The target is a DUF1064 domain-containing protein from metagenomes.

Target sequence: MRWTEEQYETFRKGREKRRPAPVKKRDGMNKTEAAYGEHLEMLKKAGEIVDYRFEPLKLRLADKTYYNPDYLVIYPGHFEIHEVKGFWRDDARLKIKVAAEMFPWFLFRAIQRDGKGWRYEEF

Starting minibinder sequence: MTEREREIKAIASALVALIAYETGSINEEEFIEKLREAFSEMADKEAGKELFEKAVKILEEGGDLQKLFFEFVDEIKR

Computed backbone of the complex, before any changes:
């Protein structure tokens, strides 16, 4: 099957209608998440990662229980989920642990501001 | 962007769509459309068409799409 101009426009319009808004405006992003996004952009421009996407996923952990990670980070040979935390709540760490067990094809990391840099915790 | 980087990004998009489909966020028709879009972004257009056709066939047979995608990721690492 080939792509005609008409087929492409129909596909594009259908995608726009059906696609949730997985990437929020900066207004829906807290300050720490925004700063980490700038860090990821720097890594992309430096060639350290291929790309990243803000809030692209809704992971089902159980009936009516979901986890929406902050970032999907695309490396040349694997994928990571990065969760930016300014302050840990008890249930947030639990959700990430469960997600890491249920979705083993992603490496899950929690990211905290650490002085002028970032601190990482793997799950 | 390199050809390899376009390929890994296409797989990332396919994985996002697969998860949305498995969680019921999109239906099968929407999933197939998202797969077509993702693989059309590959630099090797013939490989993209072949991968899409293989993915749809696996979906129809109830096979393992995750295995397909990760095998492809392993191939482009070479």
């Amino acid at each position: 099957m080939r792509w005609t101009e008409e087929q492409y426009e129909t596909f594009r319009k259908g995608r726009e209608k059906r696609r949730p808004a997985p990437v929020k405006k900066r207004d829906g992003m807290n300050k720490t998440e925004a700063a980490y996004g700038e860090h990821l952009e720097m890594l992309k421009k430096a060639g350290e990662i291929v790309d990243y996407r803000f809030e692209p996923l809704k992971l089902r952990l159980a009936d009516k229980t979901y986890y929406n990670p902050d970032y999907l980070v695309i490396y040349p040979g694997h994928f990571e989920i990065h969760e930016v935390k300014g302050f840990w709540r008890d249930d947030a760490r639990l959700k990430i642990k469960v997600a890491a067990e249920m979705f083993p094809w992603f490496l899950f990391r929690a990211i905290q501001r650490d002085g002028k840099g970032w601190r990482y915790e793997e799950f | 962007m390199t050809e390899r980087e376009r390929e890994i990004k296409a797989i990332a998009s396919a994985l996002v769509a697969l998860i949305a489909y498995e969680t019921g966020s999109i239906n099968e028709e929407e999933f197939i459309e998202k797969l077509r879009e993702a693989f059309s972004e590959m630099a090797d257009k013939e490989a993209g068409k072949e991968l899409f056709e293989k993915a749809v066939k696996i979906l129809e047979e109830g096979g393992d799409l995750q295995k397909l995608f990760f095998e492809f990721v392993d191939e482009i690492k070479r």

Every structure and every effect on binding described here is a computed prediction, not a measurement.

Q: V16, on the binder's first helix, rests against target L57. Does predicted binding get better or worse with V16→I?

A: Better, most likely. The binder settles into a different position, and I16 touches target P56 and L72 as well as L57. The extra carbon probably fills out this hydrophobic patch. This mutant becomes the parent sequence, the best design so far and the basis for further substitutions.

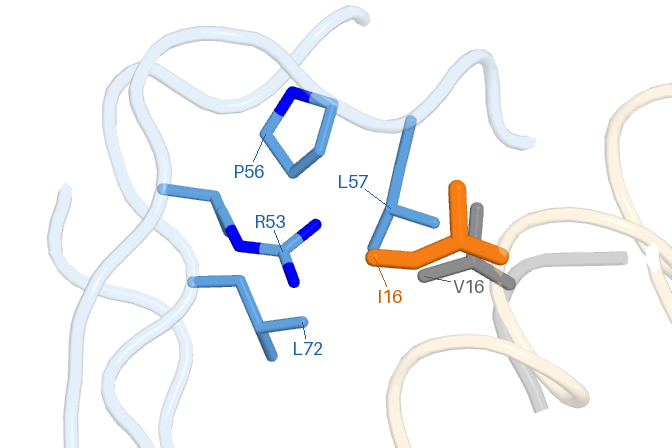
V16→I beside target R53, P56, L57 and L72, with the old side chain in gray, the new one in orange and target residues in blue. The close-ups each come from a single predicted structure, whose polar contacts are dashed; only those that persist from model to model count as bonds in the text.

Q: Binder K9, also on helix 1, lies against target V50 and forms a salt bridge with D51. Which direction does predicted binding move with K9→F?

A: Sharply downward, and the mutant has no reliable placement on the target. Phenylalanine cannot pair with an aspartate, so the lost salt bridge is a likely cause, perhaps along with the ring's bulk. K9 stays.

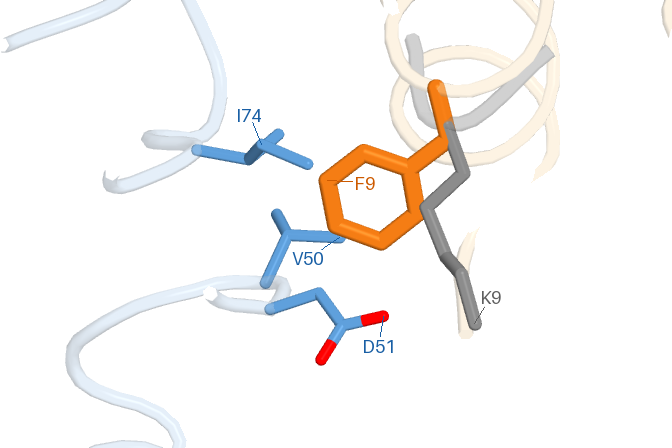
K9→F laid onto the earlier design's pose, with target V50, D51 and I74.

Q: Near the start of helix 1, binder E5 touches target V50. Is predicted binding preserved, improved or reduced following E5→L?

A: Reduced. L5 meets V50 just as glutamate does, so the contacts don't explain the drop. A hydrophobic neighbor is evidently not reason enough to add a hydrophobic side chain, and the parent sequence keeps E5.

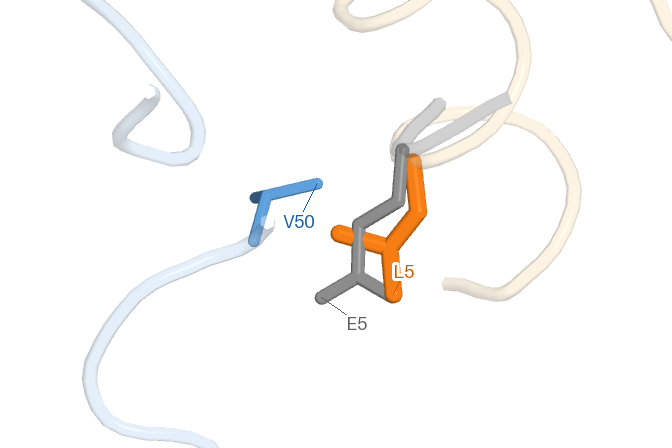
E5→L next to target V50.

Q: At the far end of helix 1, binder T23 only grazes target K58 and Y66. Is T23→W expected to give the target a stronger partner than the parent sequence?

A: No, a much weaker one. W23 hydrogen bonds to the backbone of target K58 and leans on K58, R60 and Y66. But the binder moves, and its L15 loses target F79 while its I19 loses target L59. Accommodating the large ring seems to cost hydrophobic contacts elsewhere, and the substitution is dropped.

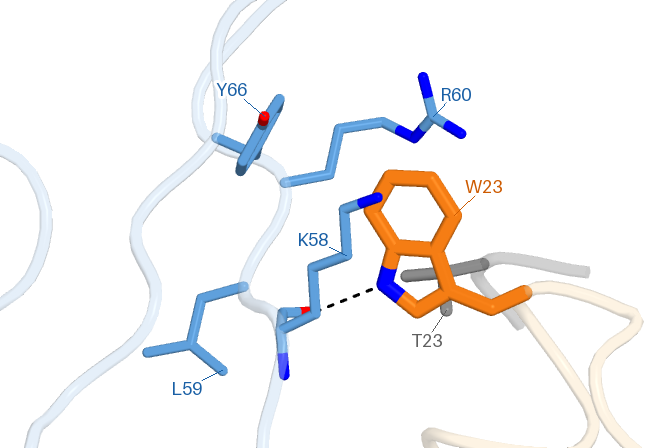
T23→W with target K58, L59, R60 and Y66.

Q: Binder I8, on helix 1, sits against target I74, P76 and F79. Does predicted binding get better or worse with I8→F?

A: Much worse, most likely. F8 lies on the target's loop at P76 and G77, giving up I74 and F79. The binder also repositions, and its S13 loses a hydrogen bond to target R53. Those losses may contribute to the drop. The parent sequence is unchanged.

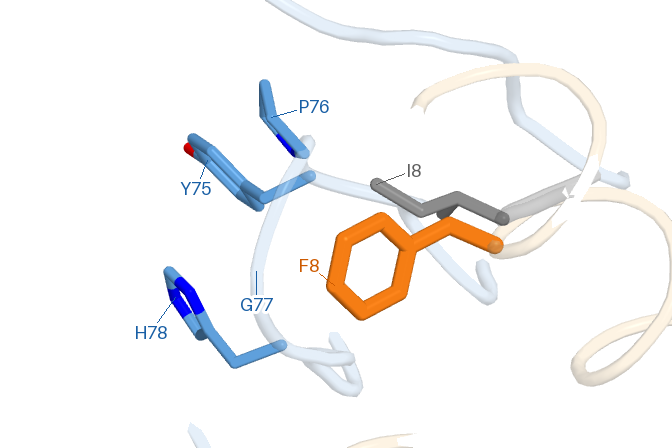
I8→F with target Y75, P76, G77 and H78, the old binder laid onto the new pose.

Q: Starting again from I8 and its contacts with target I74, P76 and F79, which direction does predicted binding move with I8→Y?

A: Upward. Y8 also lies on target P76 and G77, and as the binder adjusts, V73 on its fourth helix reaches G77. Tyrosine and phenylalanine touch the same residues, so their own contacts don't explain the opposite outcomes. The hydroxyl may suit a partly exposed site, though no hydrogen bond is evident. Y8 joins the parent sequence.

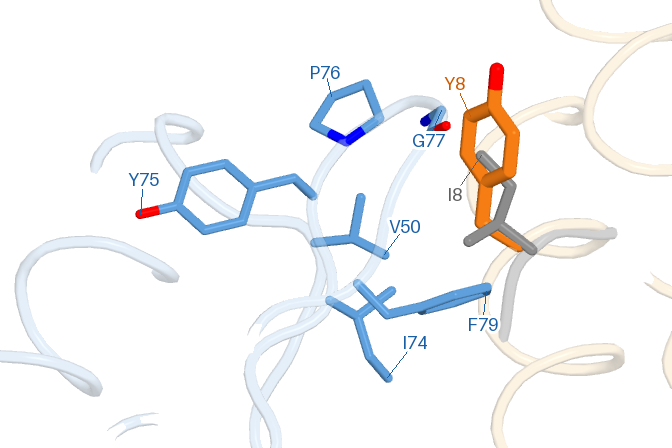
I8→Y with target V50, I74, Y75, P76, G77 and F79.

Q: Binder Y8 now covers target P76 and G77. Is predicted binding preserved, improved or reduced following Y8→H?

A: Greatly reduced, with no trustworthy arrangement of the complex. Histidine's smaller, more polar ring may cover the loop poorly, but there are no dependable contacts to check that against. Y8 stays.

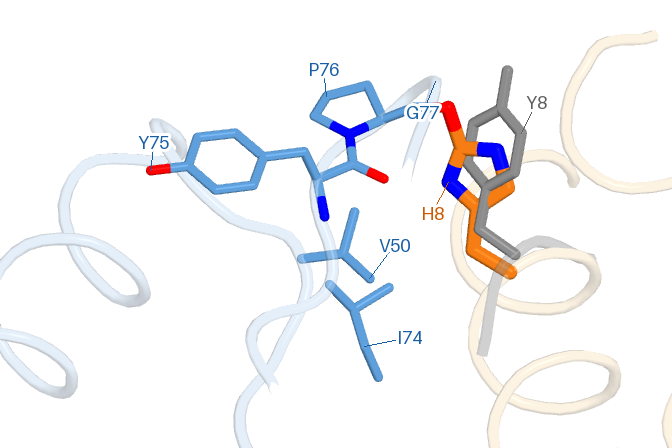
Y8→H with target V50, I74, Y75, P76 and G77.

Q: Binder T23 still only brushes target K58 and Y66. Is T23→N expected to make a stronger partner than the parent sequence?

A: Yes, a stronger one. N23 hydrogen bonds to the backbone of target K58, as tryptophan does, but with far less bulk, which is plausibly the advantage. The binder also shifts. On helix 4, its F69 gains target F103 and W105, its V73 trades target G77 and F79 for W105, and its K77 leaves G77. N23 is carried forward.

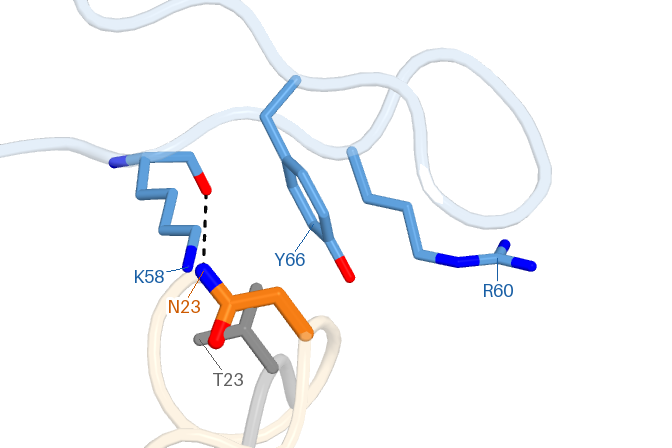
T23→N with target K58, R60 and Y66.

Q: In the middle of helix 1, binder L15 contacts target F79. Does predicted binding get better or worse with L15→F?

A: Worse, most likely. F15 keeps target F79 and adds W105. Helix 4 switches back: binder V73 regains G77 and F79, binder K77 regains G77, and the helix's recent contacts with target F103 and W105 disappear. The ring may compete with helix 4 for room beside W105. The parent sequence keeps L15.

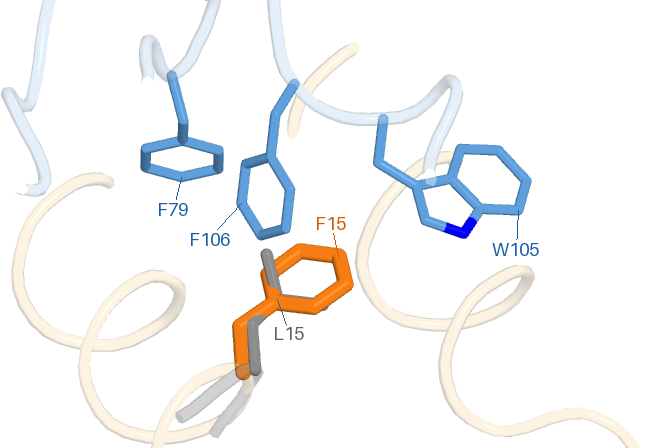
L15→F with target F79, W105 and F106.

Q: Binder E22, late in helix 1, makes no consistent contact with the target. Which direction does predicted binding move with E22→M?

A: Downward. M22 only skims target F103. Trading a charged surface residue for a hydrophobic one probably offers little when so little of it is buried, though the contacts show no clear cause for the loss. E22 stays.

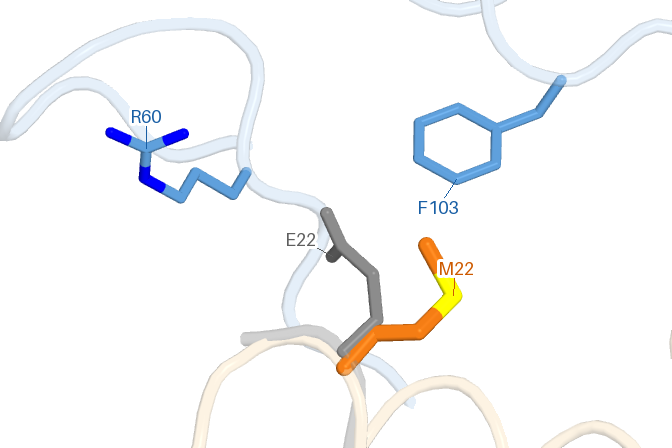
E22→M near target R60 and F103.

Q: On helix 4, binder F70 now makes only glancing contact with target W105. Is predicted binding preserved, improved or reduced following F70→M?

A: Improved. M70 nestles against both target F79 and W105, probably because a flexible chain fits these rings better than a rigid one. Binder V73 returns to G77 and F79, and binder K77 to G77, while F69 and V73 release W105 and F69 releases F103. The same exchange accompanies L15→F, so it is unlikely to explain the gain alone. M70 enters the parent sequence.

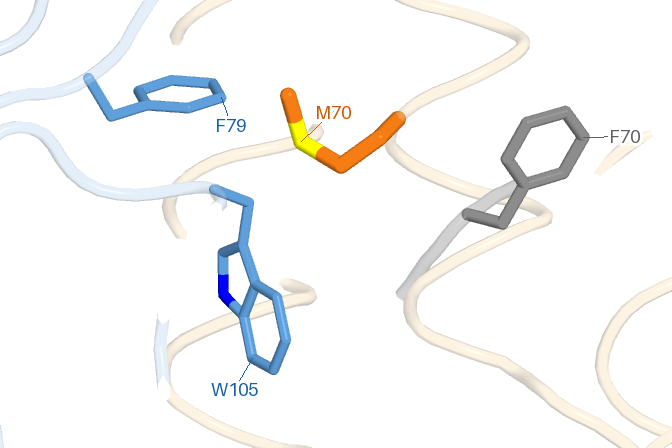
F70→M with target F79 and W105, the old binder laid onto the new pose.

Q: Binder E5 still touches target V50. Is E5→Q expected to make a stronger partner than the parent sequence?

A: No, a roughly equivalent one. Q5 keeps the V50 contact. Together with the leucine mutant, this suggests that the position prefers a long polar side chain but doesn't need a charge. E5 is retained.

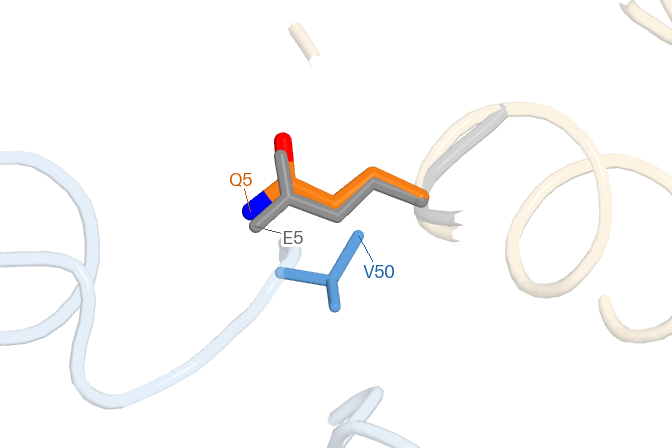
E5→Q next to target V50.

Q: Binder K9 contacts target V50 and pairs with D51. Does predicted binding get better or worse with K9→R?

A: Most likely neither. R9 keeps both the V50 contact and the salt bridge to D51. Set beside the phenylalanine mutant, this implies that a long, positively charged side chain is what matters. The parent sequence keeps K9.

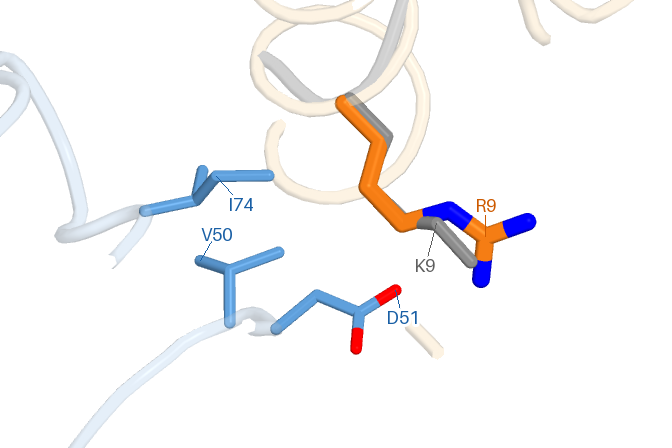
K9→R with target V50, D51 and I74.

Q: With binder Y8 lying across target P76 and G77, which direction does predicted binding move with Y8→L?

A: Downward. L8 touches only P76, and binder V73 also loses target G77. Binder R4 picks up a hydrogen bond to the P76 backbone, apparently too little to compensate. Leucine may cover less of the loop than tyrosine does, and it is not kept.

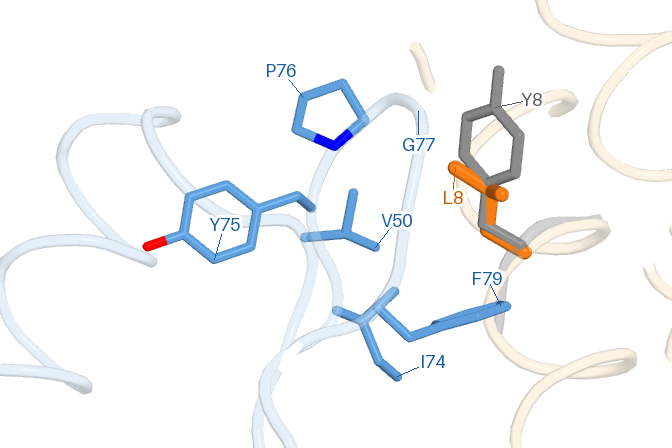
Y8→L with target V50, I74, Y75, P76, G77 and F79.

Q: Binder I19, on helix 1, sits among target L57, L59 and F106. Is predicted binding preserved, improved or reduced following I19→K?

A: Severely reduced, and the mutant cannot be placed on the target with confidence. Lysine would put a charge among three hydrophobic side chains, where shedding its surrounding water is probably too costly. I19 stays.

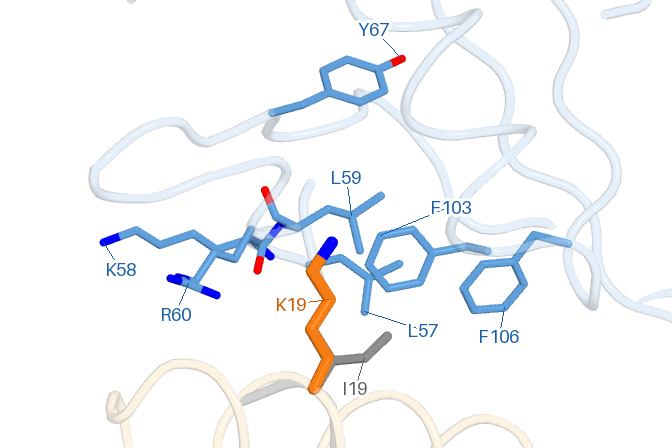
I19→K laid onto the earlier design's pose, with target L57, K58, L59, R60, Y67, F103 and F106.

Q: Binder N23 hydrogen bonds to the backbone of target K58. Is N23→H expected to make a stronger partner than the parent sequence?

A: No, a weaker one. H23 rests against target K58 and Y66 but lacks the hydrogen bond. Of the four residues seen here, only asparagine combines that bond with a compact shape, which may be why it does best. N23 stays.

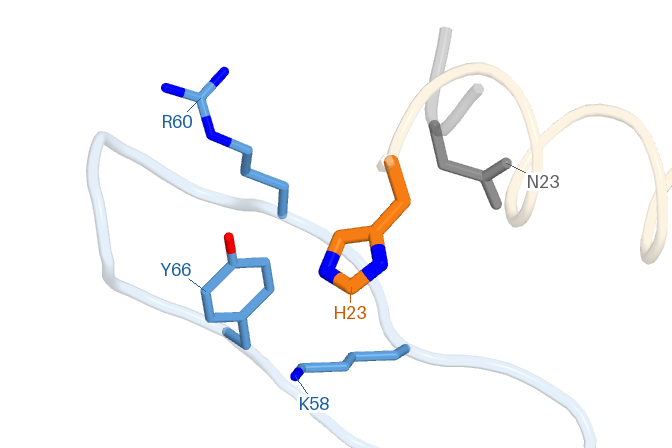
N23→H with target K58, R60 and Y66.

Q: Binder Y8 remains against target P76 and G77. Does predicted binding get better or worse with Y8→R?

A: Worse, most likely. R8 touches target V50 and P76 and hydrogen bonds to the P76 backbone, but misses G77. Binder M70 and V73 both lose target F79, and V73 loses G77, while binder F69 and V73 gain W105. Binder K9 also ends up near the like charge of target K44. These costs seem to outweigh the new bond, so Y8 stays.

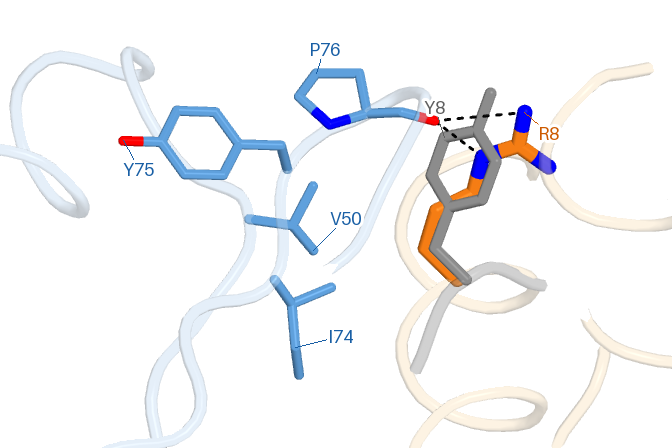
Y8→R with target V50, I74, Y75 and P76, the old binder laid onto the new pose.

Q: Binder I16 fits against target P56, L57 and L72. Which direction does predicted binding move with I16→F?

A: Steeply downward. F16 keeps all three neighbors and adds target R53, but the binder is displaced. The patch seems to have room for slightly more than valine, though not for a ring. The parent sequence keeps I16.

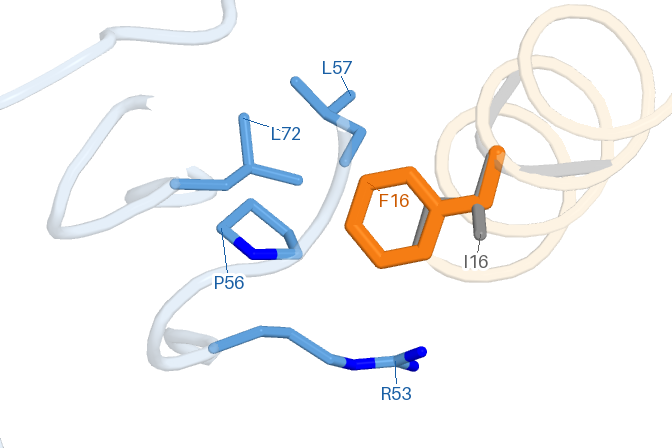
I16→F with target R53, P56, L57 and L72, the old binder laid onto the new pose.

The best design overall carries I8→Y, V16→I, T23→N and F70→M. It is predicted to bind far better than the starting design, with a confidently modelled interface.

Final sequence: MTEREREYKAIASALIALIAYENGSINEEEFIEKLREAFSEMADKEAGKELFEKAVKILEEGGDLQKLFMEFVDEIKR

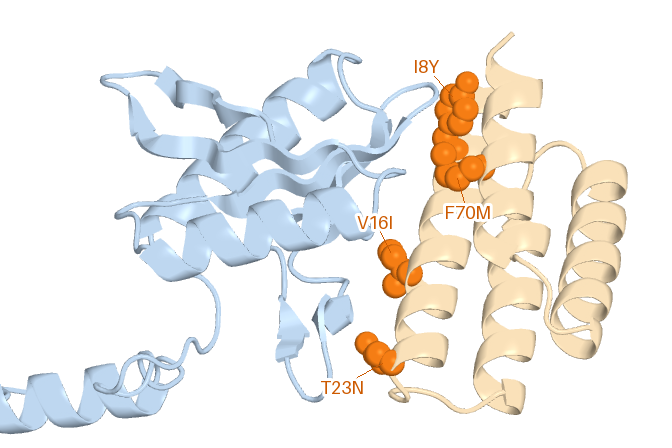
The whole final complex, with the target in pale blue, the binder in pale orange and the side chains that differ from the start as orange spheres.

The predictions favor a binder that lays medium-sized hydrophobic side chains along this target's strands and neighboring loops. On helix 1, I16 fits target P56, L57 and L72, and I19 fits L57, L59 and F106. Binder I11, A12 and L15 gather at target F79, with A12 also touching I74. On helix 4, flexible M70 spans target F79 and W105, flanked by binder Q66, V73 and K77, which are untested.

Around that core, the predictions favor lysine or arginine at binder position 9 to pair with target D51, asparagine at 23 to reach the K58 backbone, and glutamate or glutamine at 5. Position 8, over the target's P76 and G77 loop, prefers tyrosine to every alternative tried, even phenylalanine.

They disfavor rings at binder positions 9, 15, 16 and 23, a buried charge at 19, and hydrophobic replacements at 5 and 22. A side chain that touches more of the target can still lower predicted binding, so each substitution is best judged by what happens across the whole interface.